# Designing a minibinder against an Lpp-LpqN domain-containing protein

Target sequence: MPTEEQLAYDLLRRTDYGRVATSMRALPFLAVARHVVVEGRILLRMHRGFGYHQACVGSVVAYGADNLSTETARDGQWTVQFVGMCETFTPTTRDLELFGPTPHYVDGDLFDPVYLRIDPQLAKVHTLTRAGDGASRALTPVGGPARCYSVSPSPP

Starting binder sequence: SEKKAEEYYNEQAEAFRKYKDGEITEDEVIAVAEKVEKEVEDSGDKELQLNYAYLYYILATEMAELFYN

Here is the predicted structure of the unmutated complex.
């Protein structure tokens, strides 16, 4: 019986990169990370030289991935987000094998990995159902960002 | 707490809209965001903090799209 949490992990495993929302001097910022899923935890690898990890460590963060850049979207589009405490950790040899090789350089500097772990306490899946995808109703997690939008008022 | 997190999200989203439109300065947007972050942290409400972090991801995504277009 897949739960929303299990579906979220299955979807996350289909991707190699995601984004963590960070607050850089109170301003929202998306930091890109390489991720792997191990035993219900999300392990991240970032370049230490960017310093984004400092905004994440010891904080509750949200991490997300999607397939929205897929041009055809014929299998349906989705987004997934995980929310939980973020801490640094020391990867095992197995963790390093799962991450795979690092780039050698980033912006002309040697890549210097830093590893973070998120222990999710909340997982959200949003699916975009294509028109004509069949007559059957499917129970899909819905209620994405559009439910939180507000129209900018233009009073006369 | 979910409703409260939405109120914080809306407050920040409105401030960023005003900043993009030139109605307020960067320092004014930062002040709104710092106030919200402090209130969420000081609340001690774990459910609020989780819901806020989720909505903060949505906010950050929207800001990235807004500035790309």
């Amino acid at each position: 019986m897949p739960t929303e949490e299990q579906l979220a992990y299955d979807l996350l495993r289909r991707t190699d990169y995601g984004r963590v929302a960070t607050s850089m001097r109170a301003l929202p910022f998306l930091a890109v990370a390489r991720h792997v899923v191990v035993e219900g935890r999300i392990l991240l690898r970032m370049h230490r030289g960017f310093g984004y990890h400092q905004a994440c460590v010891g904080s509750v963060v949200a991490y997300g991935a999607d397939n929205l850049s897929t041009e055809t979207a014929r299998d349906g589009q989705w987004t997934v987000q995980f929310v939980g405490m973020c801490e640094t950790f020391t990867p095992t040899t197995r963790d390093l094998e799962l991450f795979g090789p690092t780039p050698h350089y980033v912006d002309g500097d040697l890549f210097d990995p830093v590893y973070l772990r998120i222990d999710p306490q909340l997982a959200k899946v949003h699916t975009l159902t294509r028109a004509g995808d069949g007559a059957s109703r499917a129970l899909t997690p819905v209620g994405g960002p559009a439910r939180c939008y507000s129209v900018s008022p233009s009073p006369p | 707490s979910e409703k409260k997190a939405e109120e914080y999200y809306n407050e920040q989203a409105e401030a960023f809209r005003k900043y993009k439109d030139g109605e307020i300065t960067e320092d004014e947007v930062i002040a709104v965001a710092e106030k919200v972050e402090k209130e969420v942290e000081d609340s001690g409400d774990k459910e609020l903090q989780l819901n806020y972090a989720y909505l903060y991801y949505i906010l950050a995504t929207e800001m990235a799209e807004l500035f790309y277009n």

All structures and binding effects described here are predicted by computation, and none is measured.

## 1. What happens with F16Y and A60V together?

Result: The pair is predicted to impair binding severely. In the starting binder, Phe16 on helix 1 rests against target Leu27 and Pro28, and Ala60 on helix 3 against Pro28 and Leu30. The mutant has no reliable pose. An added hydroxyl or a branched side chain may crowd this nonpolar patch, but their effects cannot be separated.

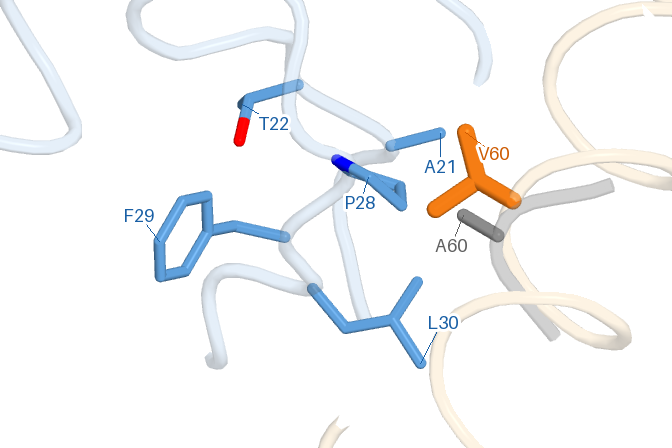
A60V near target Pro28, Phe29 and Leu30, with the old side chain gray, the new one orange and target residues blue. Only one of the repeated predictions is pictured each time, with dashes for its possible hydrogen bonds; some don't hold up in repeat predictions, and the text doesn't count them.

## 2. How does F16L fare?

Result: A large drop in affinity is expected. Leucine keeps the position hydrophobic but removes the ring lying against target Leu27 and Pro28, and the binder cannot be placed with confidence. The starting interface may depend on that broad contact.

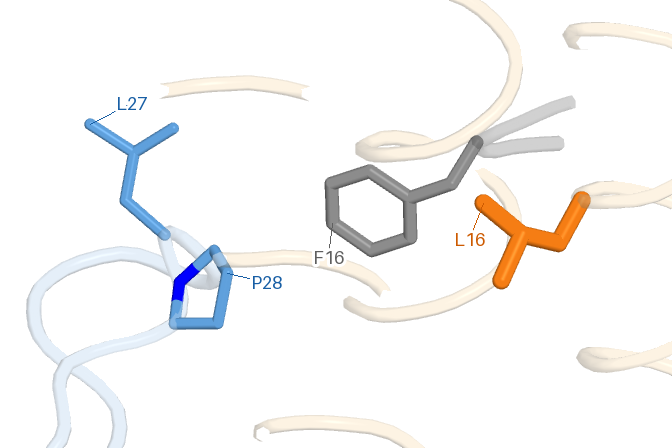
F16L beside target Leu27 and Pro28.

## 3. And F16M?

Result: This replacement is computed to be strongly unfavorable. No dependable complex emerges, suggesting that in this background a flexible methionine cannot stand in for the ring against target Leu27 and Pro28.

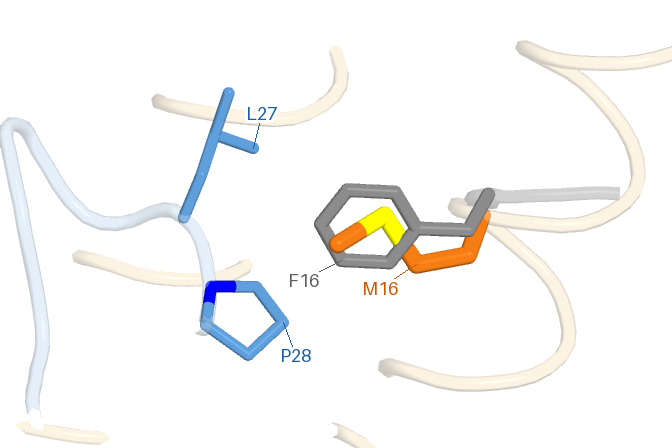
F16M with target Leu27 and Pro28.

## 4. What do Q12L, Y19F, Y54L and Y56L do?

Result: The modelled interaction gets much weaker, and the pose becomes uncertain. Binder Gln12 and Tyr19 have no steady target contacts to lose. On helix 3, however, Tyr54 touches target Gln81 and Lys124 and hydrogen-bonds to His126, while Tyr56 meets Thr22, Ser23 and Pro28. Losing these rings is a plausible, though not isolated, cause.

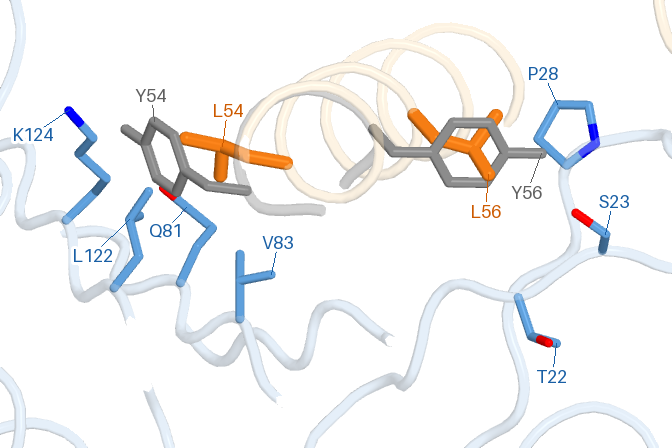
Y54L and Y56L among target Ser23, Pro28, Gln81 and Lys124.

## 5. What is the effect of A64G?

Result: A64G is predicted to be deleterious. Binder Ala64 only grazes target Leu30; glycine loses that contact, and the pose shifts. Since the contact is so light, glycine's tendency to loosen a helix may also matter.

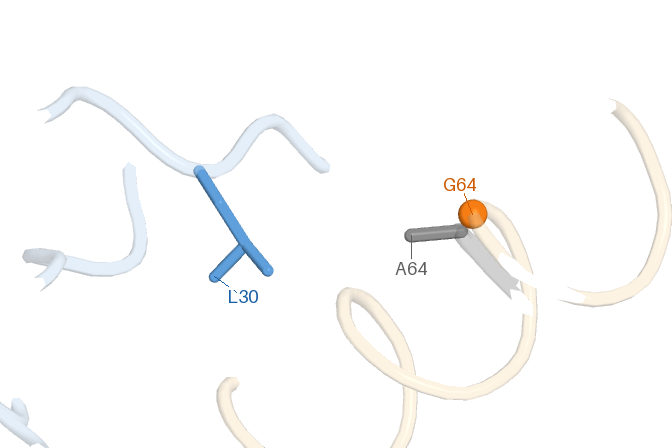
A64G next to target Leu30.

## 6. How does the binder respond to E37F?

Result: E37F is expected to reduce affinity sharply. Glu37, on binder helix 2, hydrogen-bonds to target Ser23. Phenylalanine cannot accept that bond and may be too bulky here; the mutant finds no convincing placement.

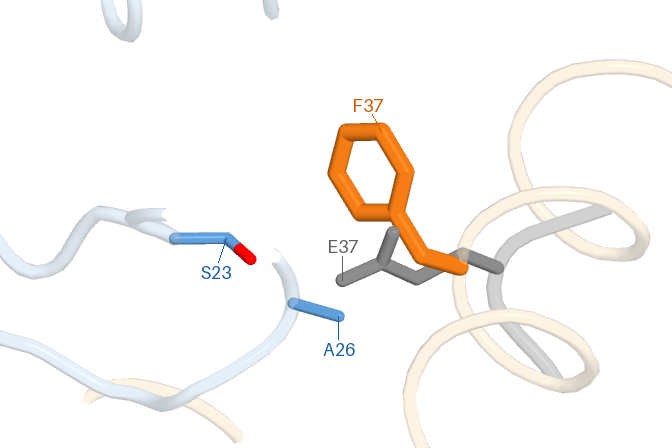
E37F near target Ser23 and Ala26.

## 7. What about A33K?

Result: Binding is predicted to suffer greatly. Ala33, also on helix 2, sits against target Ala26 in a loop. With lysine the pose is unreliable, perhaps because a long, charged side chain fits poorly in so close an approach.

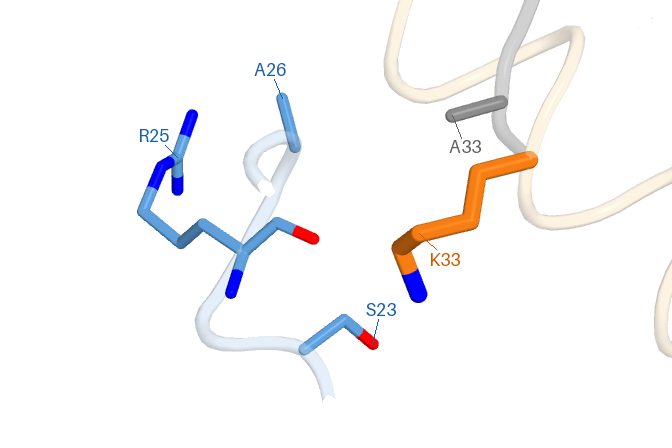
A33K facing target Ser23, Arg25 and Ala26.

## 8. What comes of F16G, A33I, E34L and E62R?

Result: The combination is computed to be highly unfavorable, with no trustworthy pose. Glycine removes the side chain meeting target Leu27 and Pro28, while binder Ala33 and Glu34, both touching target Ala26, become branched hydrophobic residues. Binder Glu62 has no steady target contact. No single replacement can be blamed.

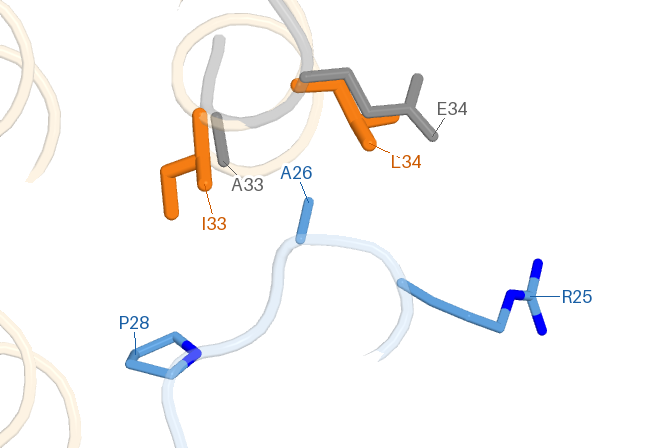
A33I and E34L beside target Arg25, Ala26 and Pro28.

## 9. What does K46Y do?

Result: K46Y is predicted to improve binding. Lys46, on binder helix 3, makes no lasting target contact, whereas tyrosine lies against target Val60 and Gln121. Binder Tyr54 also gains target Val83. The ring probably helps by covering more of the target's strands. This mutant becomes the running best.

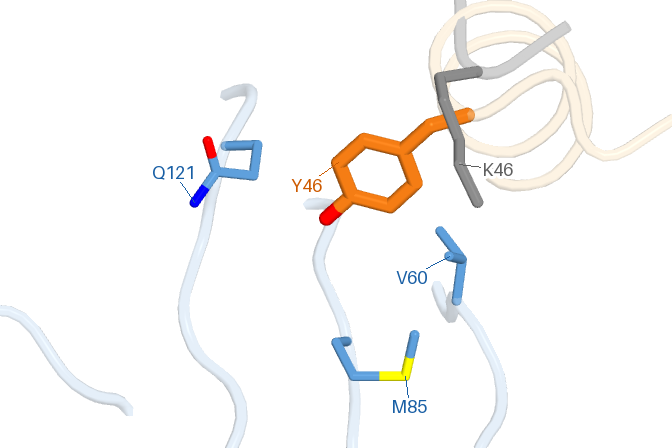
K46Y with target Val60, Met85 and Gln121.

## 10. How do Y54Q and A60F fare?

Result: The modelled interaction weakens drastically, leaving no credible pose. Glutamine removes the ring touching target Gln81, Val83 and Lys124, and phenylalanine puts a large ring where alanine fits against target Pro28 and Leu30. Lost packing, crowding or both could be responsible.

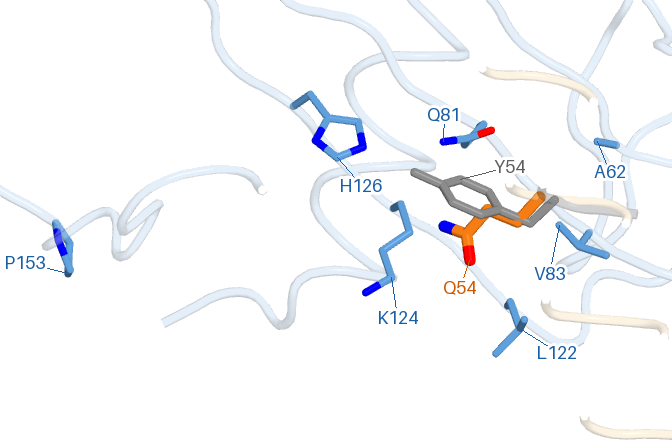
Y54Q near target Gln81, Val83, Lys124 and His126.

## 11. What follows from E6Y, F16M, E34P and Q49V?

Result: Together they are expected to reduce affinity. Binder Met16 keeps target Leu27 but loses Pro28. Binder Pro34 and Val49 retain target Ala26 and Val60, respectively, and position 6 stays off the interface.

The pose shifts: binder Tyr56 gains target Ala21 and hydrogen bonds to Ser23 and the Thr22 backbone, but the binder-to-target contacts Ala33–Ala26, Glu37–Ser23 and Tyr46–Gln121 disappear. Proline may distort helix 2, though its effect is not isolated.

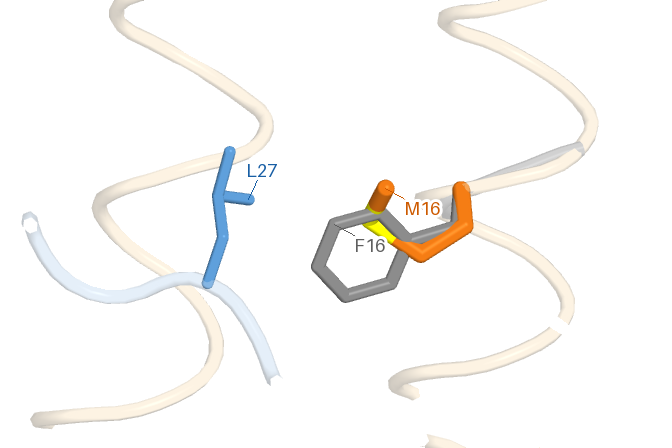
F16M beside target Leu27, with the old binder laid onto the new pose.

## 12. What happens with E37R, Y54F, Y57V and I58D?

Result: This mutant is predicted to impair binding heavily, and its placement is uncertain. Arginine reverses the charge facing target Ser23, and phenylalanine drops the hydroxyl that bonds to target His126. Valine removes the ring of binder Tyr57, which spans target Ala21, Leu30, Ala62, Gly64 and Gln81. Binder Ile58 has no steady target contact. Losing Tyr57 looks costly, but any of these replacements could contribute.

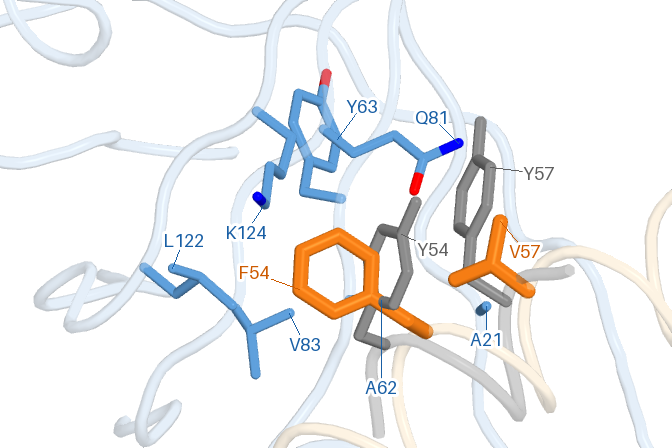
Y54F and Y57V among target Ala21, Ala62, Gln81 and Lys124.

## 13. What is the effect of E6K with I30M?

Result: The pair is predicted to be about neutral. Binder position 6 remains away from the target, while Met30 on helix 2 keeps isoleucine's contact with target Leu27 and adds Arg25. Binder Tyr56 gains target Ala21 and a hydrogen bond to the Thr22 backbone, but Ala60 loses target Pro28. These changes may offset each other, and the running best keeps only K46Y.

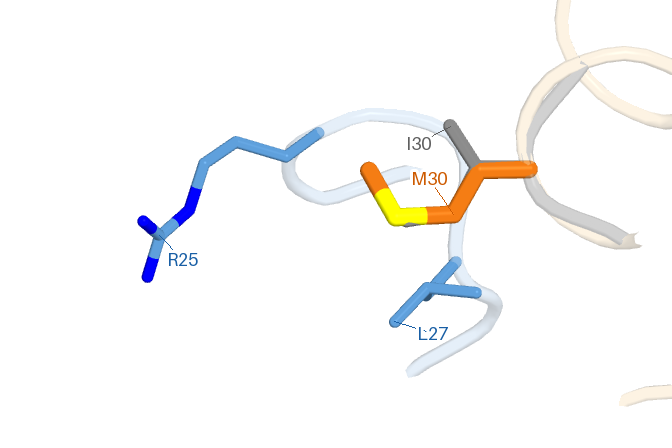
I30M with target Arg25 and Leu27, the old binder superposed on the new pose.

## 14. What about F16I with Y56N?

Result: Affinity is expected to fall steeply, and no well-defined complex is predicted. Both replacements remove binder rings bordering target Pro28, with Phe16 also touching Leu27 and Tyr56 touching Thr22 and Ser23. The smaller side chains may leave this patch poorly covered.

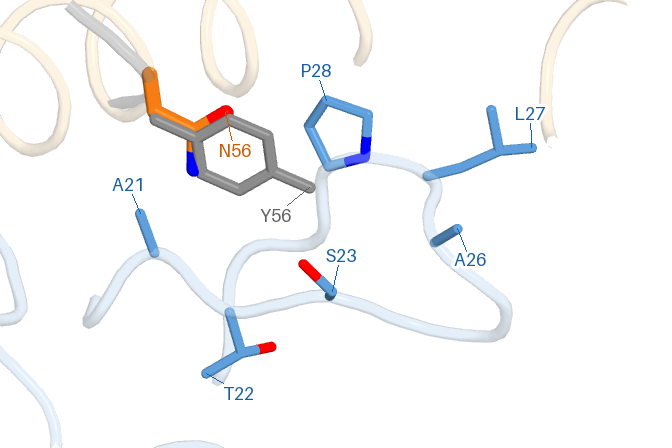
Y56N near target Thr22, Ser23 and Pro28.

## 15. What do T61E and A64E do?

Result: The modelled interaction gets stronger. On binder helix 3, Thr61 only brushes target Leu30 and Val151, whereas Glu61 settles against Leu30. Ala64 has no steady contact in the running best, but Glu64 forms a salt bridge with target Arg19. Elsewhere, binder Leu59 gains target Pro28 and Tyr56 loses target Thr22.

Charge pairing is an appealing explanation, although neither replacement is tested alone. Both join K46Y in the running best.

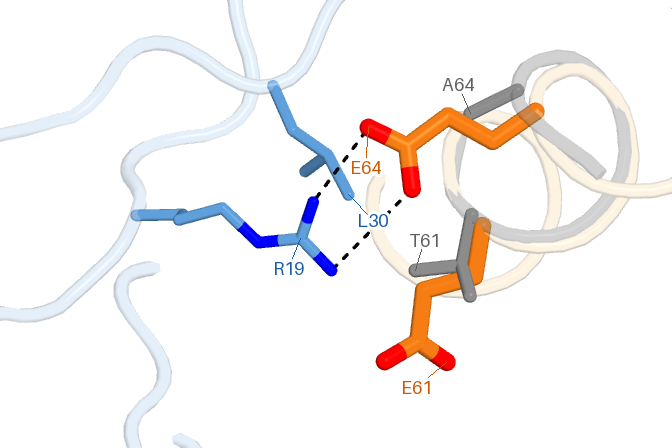
T61E and A64E with target Arg19 and Leu30, the old binder overlaid on the new pose.

## 16. How do F16L, A33G, N51Y and M63H fare?

Result: This set is predicted to be beneficial. Where binder Met63 simply touches target Pro28, His63 hydrogen-bonds to its backbone and also reaches Phe29. Binder Ala60 and Tyr68 gain target Phe29 too, and Glu37 gains target Ala26. Meanwhile, binder Leu16 keeps Pro28 but loses Leu27, Gly33 only skims Ala26, and Tyr51 trades a faint contact with target Leu122 for faint ones with Tyr149 and Val151.

F16L is computed to be very unfavorable alone in the starting binder, so the added helix 3 contacts may make the ring dispensable. Credit cannot be divided, and all four replacements enter the running best.

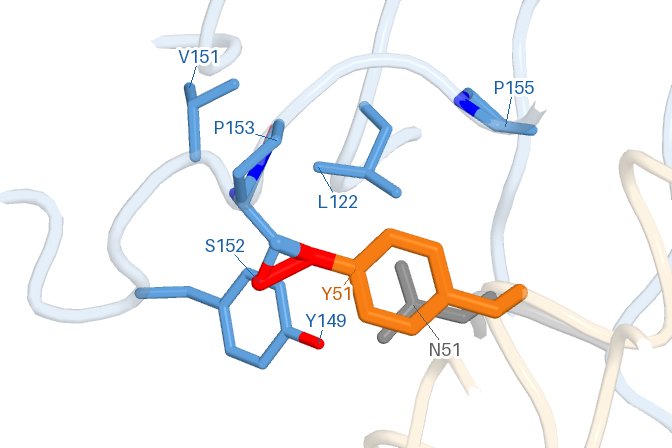
N51Y near target Leu122, Tyr149 and Val151.

## 17. What happens with L50N and Y54F?

Result: The pair is computed to be unfavorable. Binder Leu50 contacts target Val60, Val83, Gln121 and Tyr149; asparagine keeps only Val83 and adds Leu122. Binder Phe54 retains target Gln81, Val83 and Lys124 and gains Leu122, Ala123 and Cys148.

The pose shifts, and although binder Tyr56 gains a hydrogen bond to target Ser23, Tyr46 loses Val60 and Gln121, and Gln49 loses Val60. A polar residue at position 50 may undo this hydrophobic cluster, though Y54F could share the blame. Neither is kept.

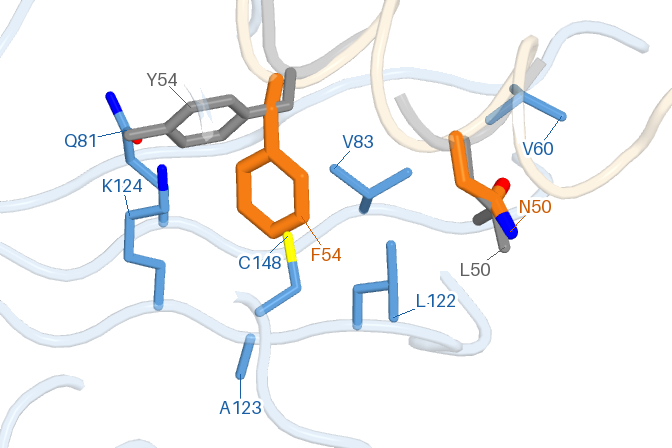
L50N and Y54F among target Val60, Val83, Leu122 and Lys124.

## Which design is best, and what does this target want?

The best design is mutant 16, carrying F16L, A33G, K46Y, N51Y, T61E, M63H and A64E. It is predicted to bind far better than the starting binder, with a confidently modelled interface.

Final sequence: SEKKAEEYYNEQAEALRKYKDGEITEDEVIAVGEKVEKEVEDSGDYELQLYYAYLYYILAEEHEELFYN

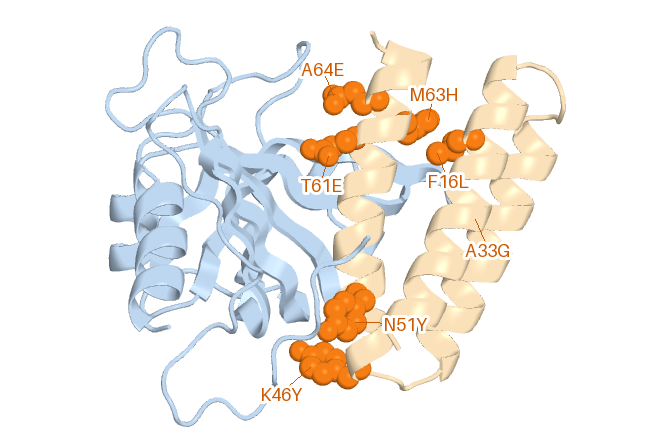
The final complex, with the target pale blue, the binder pale orange and side chains that differ from the start as orange spheres.

The predictions favor an interface carried by binder helix 3. At one end, aromatic Tyr46 and hydrophobic Leu50 cover target Val60 and Gln121. In the middle, the rings of Tyr54, Tyr56 and Tyr57 lie across the target's strands, with a small Ala60 against target Pro28, Phe29 and Leu30. At the other end, binder Glu61 touches Leu30, His63 bonds to the Pro28 backbone, and acidic Glu64 pairs with Arg19. Supporting these are a hydrophobic residue at binder position 16, a small one at 33, and Glu37 as a partner for target Ser23.

In the starting binder, the predictions disfavor lysine at 33, phenylalanine at 37, glycine at 64, and leucine or methionine at 16, although leucine is accommodated once other positions change. On evidence from combined replacements only, they also argue against removing the central rings, enlarging Ala60, making position 50 polar or putting proline in helix 2.